Substitutions in a minibinder against a Chloroflexota SRPBCC domain protein

Target, an SRPBCC domain-containing protein from a Chloroflexota bacterium: MADRRSIIVEQTYVIAAQPEAVFDALVDQGLLSECLVPLQRLRLTPGSGGRIGFRDPELGPAIGRIGEYDRGVRLTWRMVQNWPSVLSFDFFREEDGGCRVDVIQSGFGALRGERQDIDQAFADRWEAWMNAIKERLEA

Starting binder, 84 residues: MTPIPRIETDEELDRLMEAQRRLVEESGDAMEEAYEYVREHGSTPEERMELGYEFIREHGTEAEQRVAERRRHSFLERKAREEQ

Predicted starting complex, target first:
Amino acid sequence: MADRRSIIVEQTYVIAAQPEAVFDALVDQGLLSECLVPLQRLRLTPGSGGRIGFRDPELGPAIGRIGEYDRGVRLTWRMVQNWPSVLSFDFFREEDGGCRVDVIQSGFGALRGERQDIDQAFADRWEAWMNAIKERLEA
Amino acid sequence: MTPIPRIETDEELDRLMEAQRRLVEESGDAMEEAYEYVREHGSTPEERMELGYEFIREHGTEAEQRVAERRRHSFLERKAREEQ
Repeated sequence: MADRRSIIVEQTYVIAAQPEAVFDALVDQGLLSECLVPLQRLRLTPGSGGRIGFRDPELGPAIGRIGEYDRGVRLTWRMVQNWPSVLSFDFFREEDGGCRVDVIQSGFGALRGERQDIDQAFADRWEAWMNAIKERLEA
Repeated sequence: MTPIPRIETDEELDRLMEAQRRLVEESGDAMEEAYEYVREHGSTPEERMELGYEFIREHGTEAEQRVAERRRHSFLERKAREEQ
């Protein structure tokens, strides 16, 4: 029996925008500030090794580093503090010119406390967030 | 990169990342460990994908392995299209 199981959030979205545009949205401080409700004081420095930080009214302050930064291909955020996890975004060009983006949040091994529904809580958040970004890019 | 917020200095962030790294080592979380491994040893998206896949295959749970397999499959499909 496995002694520890990782919590994994895995979702897929299709957006009628080029992979590069979807990628750029996920490193755009202004757009993320408007779409990632209710996160507050979101700050982001794009590029590999850049920073992302915000205050989550439910979970508290969070900060992280952008790791992999391959425009239109792959993006990762490694988050610490109250969001101890790794987020990865893989971007795939659709035949019609759109983008499939796979969102994976994992690496919750440093998460403390009794968090029995964290996967569903984050899944609901990413669904709302990615749909907000989709609406902005498709408008 | 000249941020003003107190948490965005590289030195402060590095301390927080190191503290979390120690907690991850205690938990044995393969996904978090793979993240560091591929960044240290892979220089291209292809290399990092294969390194991460192999790391998760060796150390991950069944759920982590299935996610890594789906990711690898999608990545190889993209690469095959680009080479045609």

The site lay mostly on the target's strands, where charged residues such as R51, R65, E68, R78 and D90 mingled with nonpolar I63, V80, V86, F92 and I104. Binder helix 1 ran from the target's R51 toward A110, helix 2 crossed its R78, helix 3 met its E68 and D70, and helix 4 reached from its I8 to F92. Binding was never measured, and every structure and effect here is a computed prediction. Each step was compared with the parent sequence, the best design up to that point.

The first step, E36Y in helix 2, was predicted to be advantageous and was kept. The glutamate had formed a salt bridge with the target's R78, which the tyrosine only grazed. Meanwhile binder R39 and R70 gained salt bridges to target E68 and D102, so the benefit may have come from adjustments elsewhere.

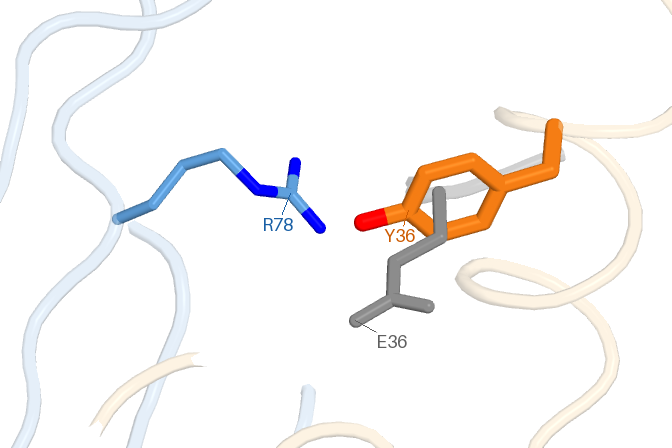
E36Y beside target R78, with the old side chain gray, the new one orange and target residues blue. Throughout, dashed lines are the polar contacts of just the one model drawn; a bond that most other predictions lack is treated as absent in the text.

E32D, also in helix 2, was predicted to be damaging. The glutamate's salt bridge to target R78 gave way to a faint contact with target V86. Aspartate carries the same charge but is one carbon shorter, so reach probably mattered.

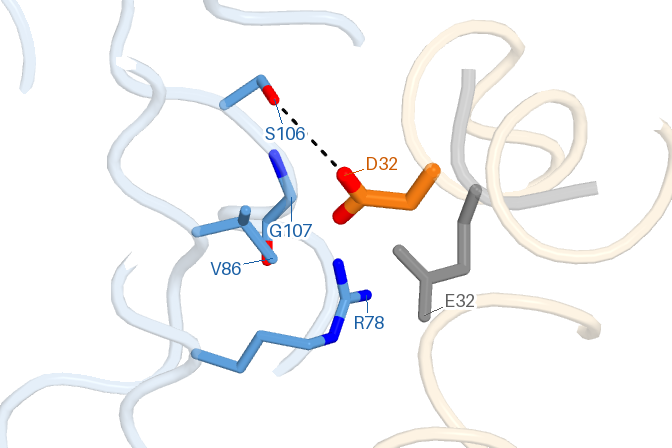
E32D with target R78, V86, S106 and G107.

For Y35I in the same helix, the prediction was severely damaging. Tyrosine had lain against the target's E68 and R78, whereas isoleucine met only V86, and binder E32 lost its salt bridge to R78. A short, branched side chain apparently could not cover the surface that the ring had.

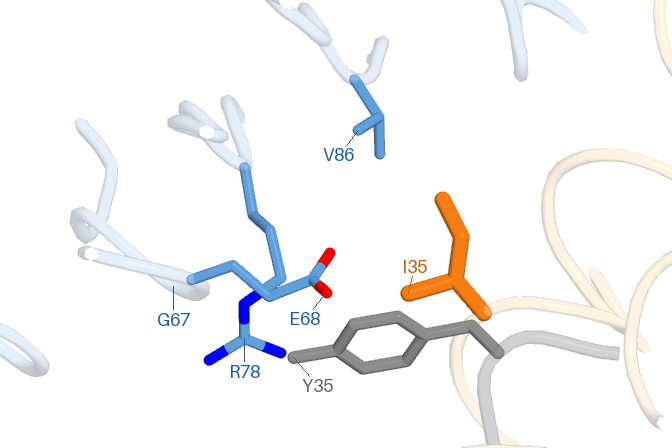
Y35I with target G67, E68, R78 and V86.

Q20F in helix 1 was also predicted to be severely damaging. Glutamine had hydrogen-bonded to the backbone of target M79 while nestling against V80, P84 and A110. The variant could not be placed reliably on the target, perhaps because phenylalanine is bulkier and cannot make that bond.

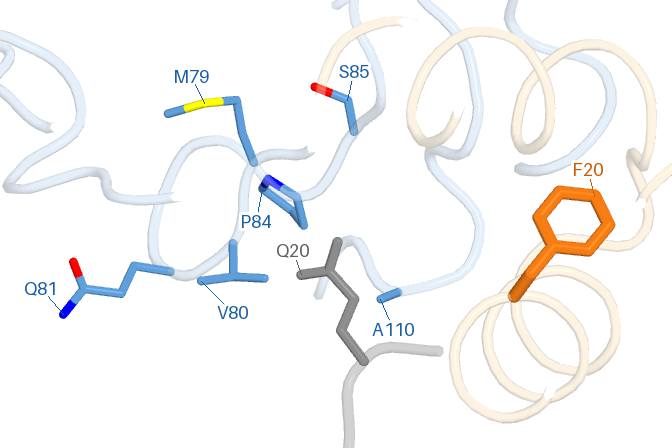
Q20F laid onto the earlier design's pose, with target M79, V80, Q81, P84, S85 and A110.

The pair D14E/M31Q was predicted to be highly damaging. In helix 1, residue 14 kept its salt bridge to target R65. In helix 2, methionine had rested on target S106, while the more polar glutamine only brushed S106 and I8. Looser packing is a plausible cause, but neither substitution was tried alone.

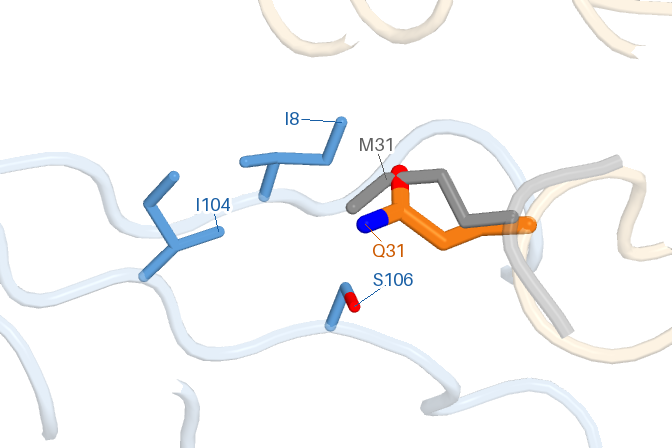
M31Q with target I8, I104 and S106.

Q20I/A63N came out as severely damaging in the prediction. No reliable binding arrangement emerged. Isoleucine cannot reproduce glutamine's bond to the target's M79 backbone, which fits the Q20F result. However, asparagine also replaced a helix 4 alanine lying close to target I8 and E10, and may have contributed.

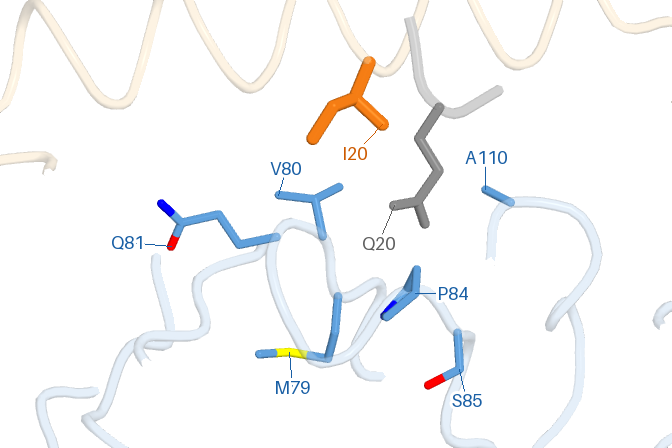
Q20I laid onto the earlier design's pose, with target M79, V80, Q81, P84, S85 and A110.

E8F/R78Q was predicted to be advantageous, and both substitutions joined the parent sequence. In the binder's opening loop, glutamate had scarcely met target R51. Phenylalanine bonded to it through the backbone and laid its ring against target I63 and Q81, while binder I7 left I63. In helix 4, the binder's R78 had bonded to the backbone of target F91; glutamine bonded to that of R93 and leaned on F92. Either substitution could account for the gain.

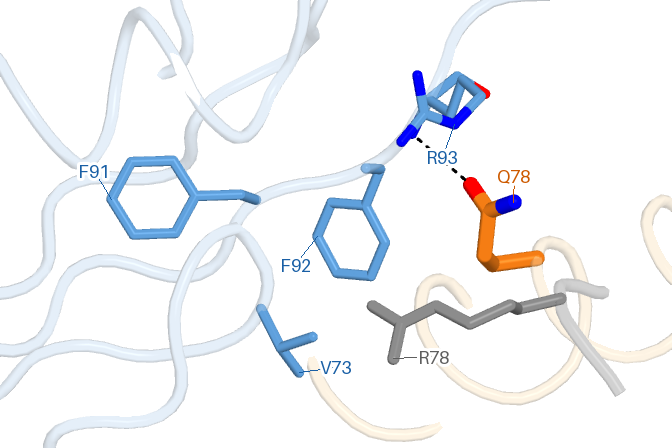
Binder R78Q with target V73, F91, F92 and R93.

D14R in helix 1 was predicted to be very damaging. Aspartate had paired with the target's R65, and with arginine the model found no dependable placement. Putting a positive charge opposite another probably turned attraction into repulsion.

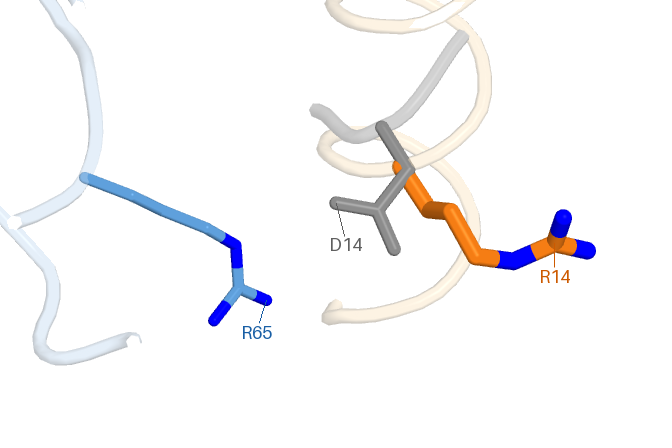
D14R with target R65.

The model judged D29A, in the loop between helices 1 and 2, damaging. Aspartate had lightly touched target G107, F108 and G109, whereas alanine sat against target R5, and binder S27 lost contact with G109. The loop may have been less well seated, although binder E32 gained hydrogen bonds nearby and the contacts give no clear explanation.

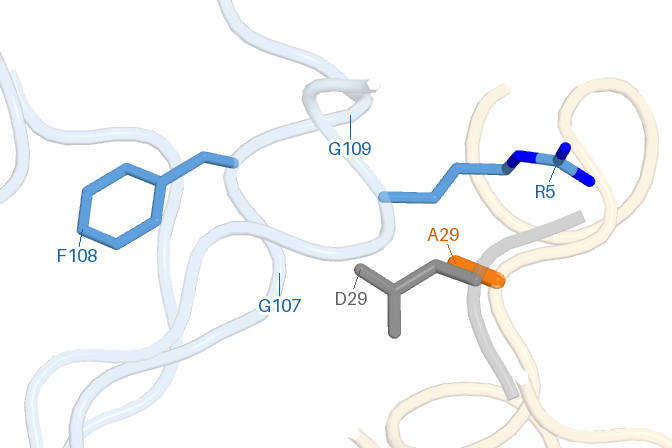
D29A with target R5, G107, F108 and G109.

Y35W was predicted to be advantageous and was carried forward. Where tyrosine had covered target E68 and R78, tryptophan spread across R65, G67, R78 and V86 and hydrogen-bonded to T76. Together with Y35I, this suggests that the spot rewards a broad aromatic ring, which can lie over a glycine and along arginine side chains.

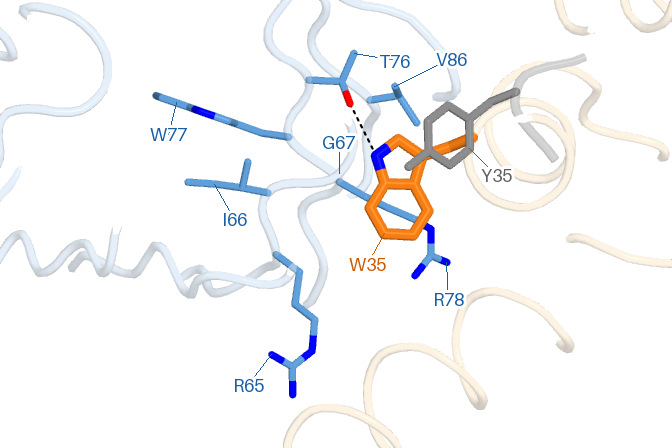
Y35W with target R65, I66, G67, T76, W77, R78 and V86.

In helix 3, P45R was predicted to be damaging. Proline had sat against target D70, with its backbone bonded to R74, but arginine made only a glancing contact with V73. The compact, rigid proline probably held this part of the helix against the target better.

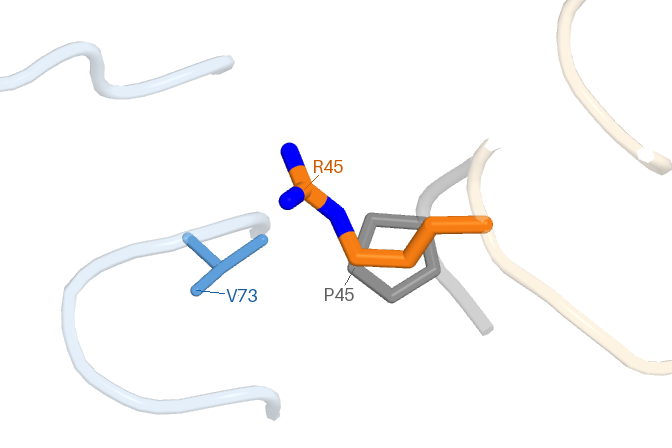
P45R with target V73, the old binder laid onto the new pose.

R39G in helix 2 had a severely damaging predicted effect. Arginine had covered target G67, while glycine hardly reached the target, and binder E32 lost its salt bridge to target R78. Besides removing a side chain, glycine tends to destabilize helices, which could explain the disturbance to its neighbors.

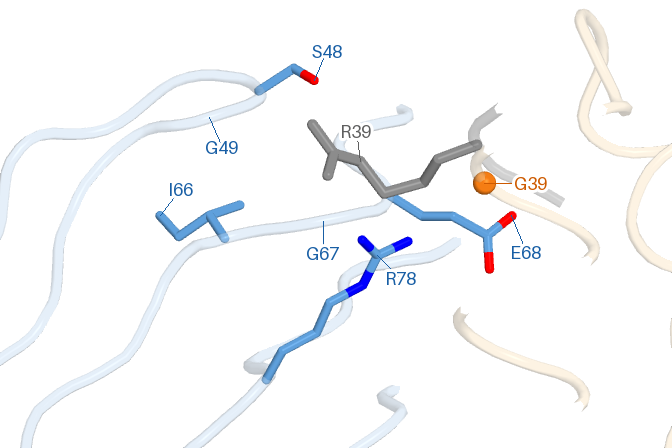
R39G with target S48, G49, I66, G67, E68 and R78.

Q20L/E32K was predicted to be highly damaging. Leucine lost the bond to target M79 and kept no stable contact, and lysine put a positive charge beside target R78 where glutamate had formed a salt bridge. The binder shifted, and its F8 and D10 let go of target R51. Both substitutions echoed earlier losses at these positions, but their shares cannot be separated.

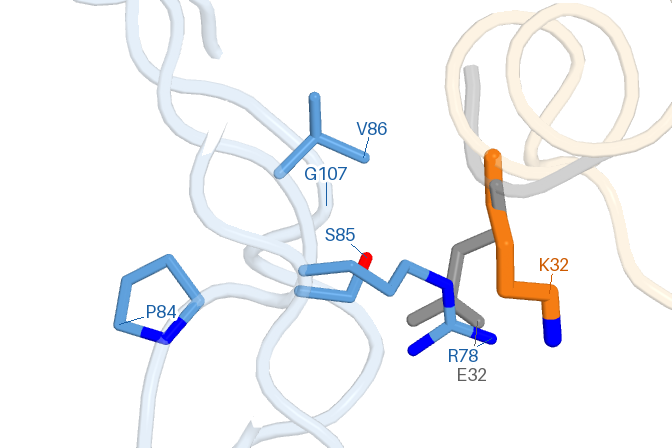
E32K with target R78, P84, S85, V86 and G107.

The prediction for M49Q in helix 3 was strongly damaging. Methionine had lain against target R74, and glutamine hydrogen-bonded to it instead, while binder M17, M31 and W35 each lost contacts. Nonpolar contact along the arginine seemed to be worth more than an added polar bond.

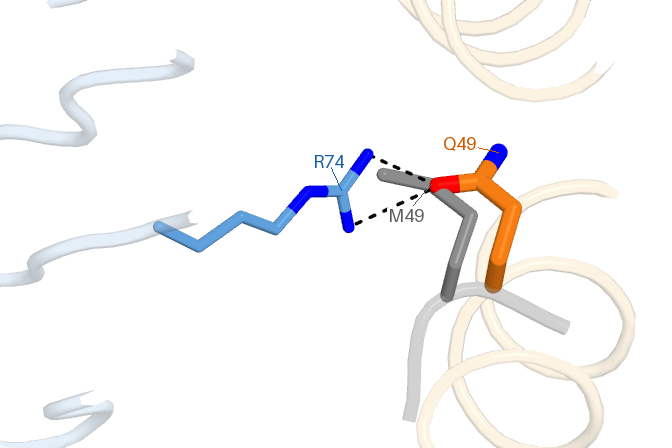
M49Q with target R74.

R21D in helix 1 was predicted to be damaging. Aspartate formed a salt bridge with target R78, which the arginine had only skimmed. However, binder D10 exchanged its bridges to target R51 and R65 for one to R43, and binder F8 lost its bond to R51. The new pairing may have drawn the helix away from better ones.

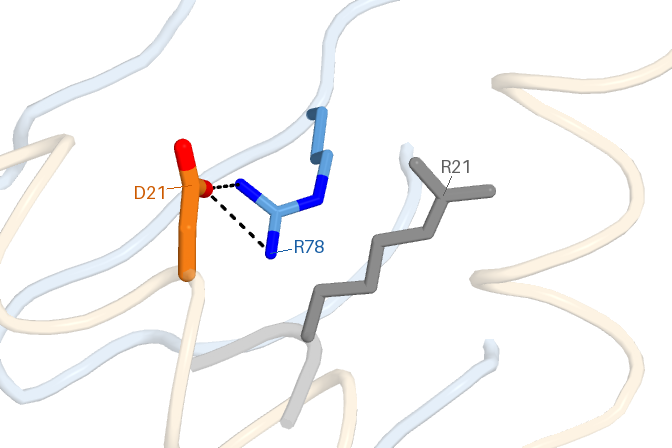
R21D with target R78.

T2W/M17W was predicted to be severely damaging. Residue 2, in the opening loop, had no lasting target contact in either form. In helix 1, tryptophan kept methionine's contacts with target R65, R78 and V80 but lost the backbone bond to R78, and binder W35 lost hold of target R65 and T76. Crowding between W17 and W35 is plausible, though T2W cannot be excluded.

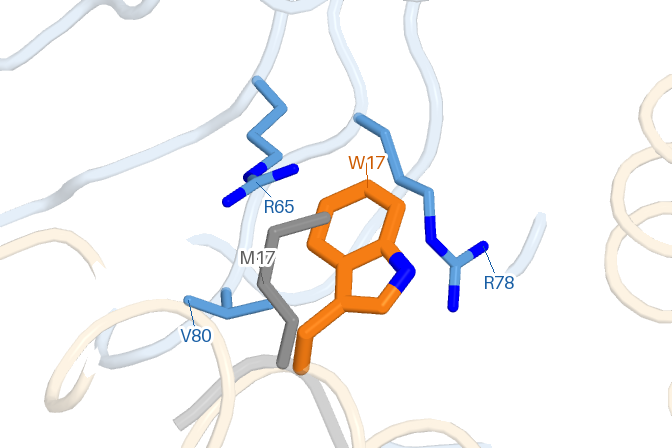
M17W with target R65, R78 and V80.

R71M in helix 4 was predicted to be damaging. Methionine kept the contact with target I104 and removed a positive charge near target R74, but gave up the salt bridge to D90. Binder Q20 also lost its bond to target M79. The salt bridge apparently outweighed the nearby repulsion.

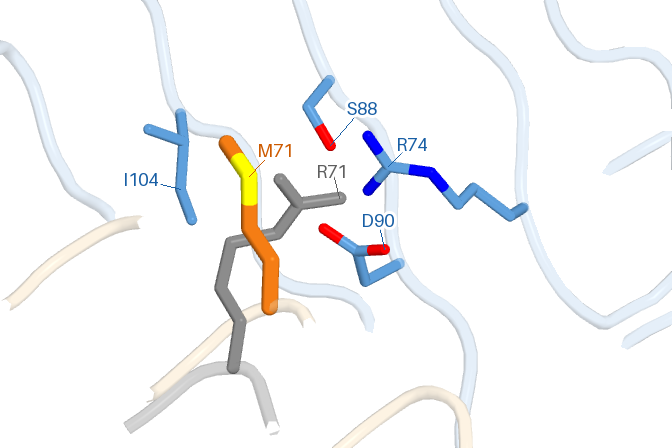
R71M with target R74, S88, D90 and I104.

The best design overall carried E8F/Y35W/E36Y/R78Q. It was predicted to be far better than the start, with a confidently modelled interface.

Final sequence: MTPIPRIFTDEELDRLMEAQRRLVEESGDAMEEAWYYVREHGSTPEERMELGYEFIREHGTEAEQRVAERRRHSFLEQKAREEQ

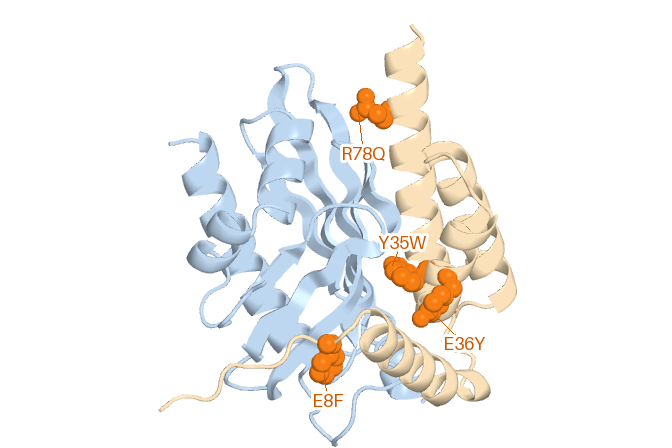
The final complex, with the target pale blue, the binder pale orange and side chains that differ from the start as orange spheres.

For this target, the predictions favor a binder that surrounds the target's R78 with a broad aromatic at position 35, a full-length glutamate at 32 and tyrosine at 36, with arginine at 39 covering target G67. Helix 1 is best served by acids at 10 and 14 facing the target's R51 and R65, and by glutamine at 20 bonding to its M79 backbone. Proline at 45, methionine at 49, aspartate at 29 and arginine at 71, opposite target D90, are also worth keeping. Phenylalanine at 8 and glutamine at 78 are supported only as a pair, and the case for methionine at 17 and 31 also rests on double substitutions.

The predictions argue against positive charges at 14 or 32, hydrophobic replacements at 20, and shorter side chains at 32, 35 or 39. They also discourage adding a polar contact at the expense of existing ones, as happened with M49Q and R21D.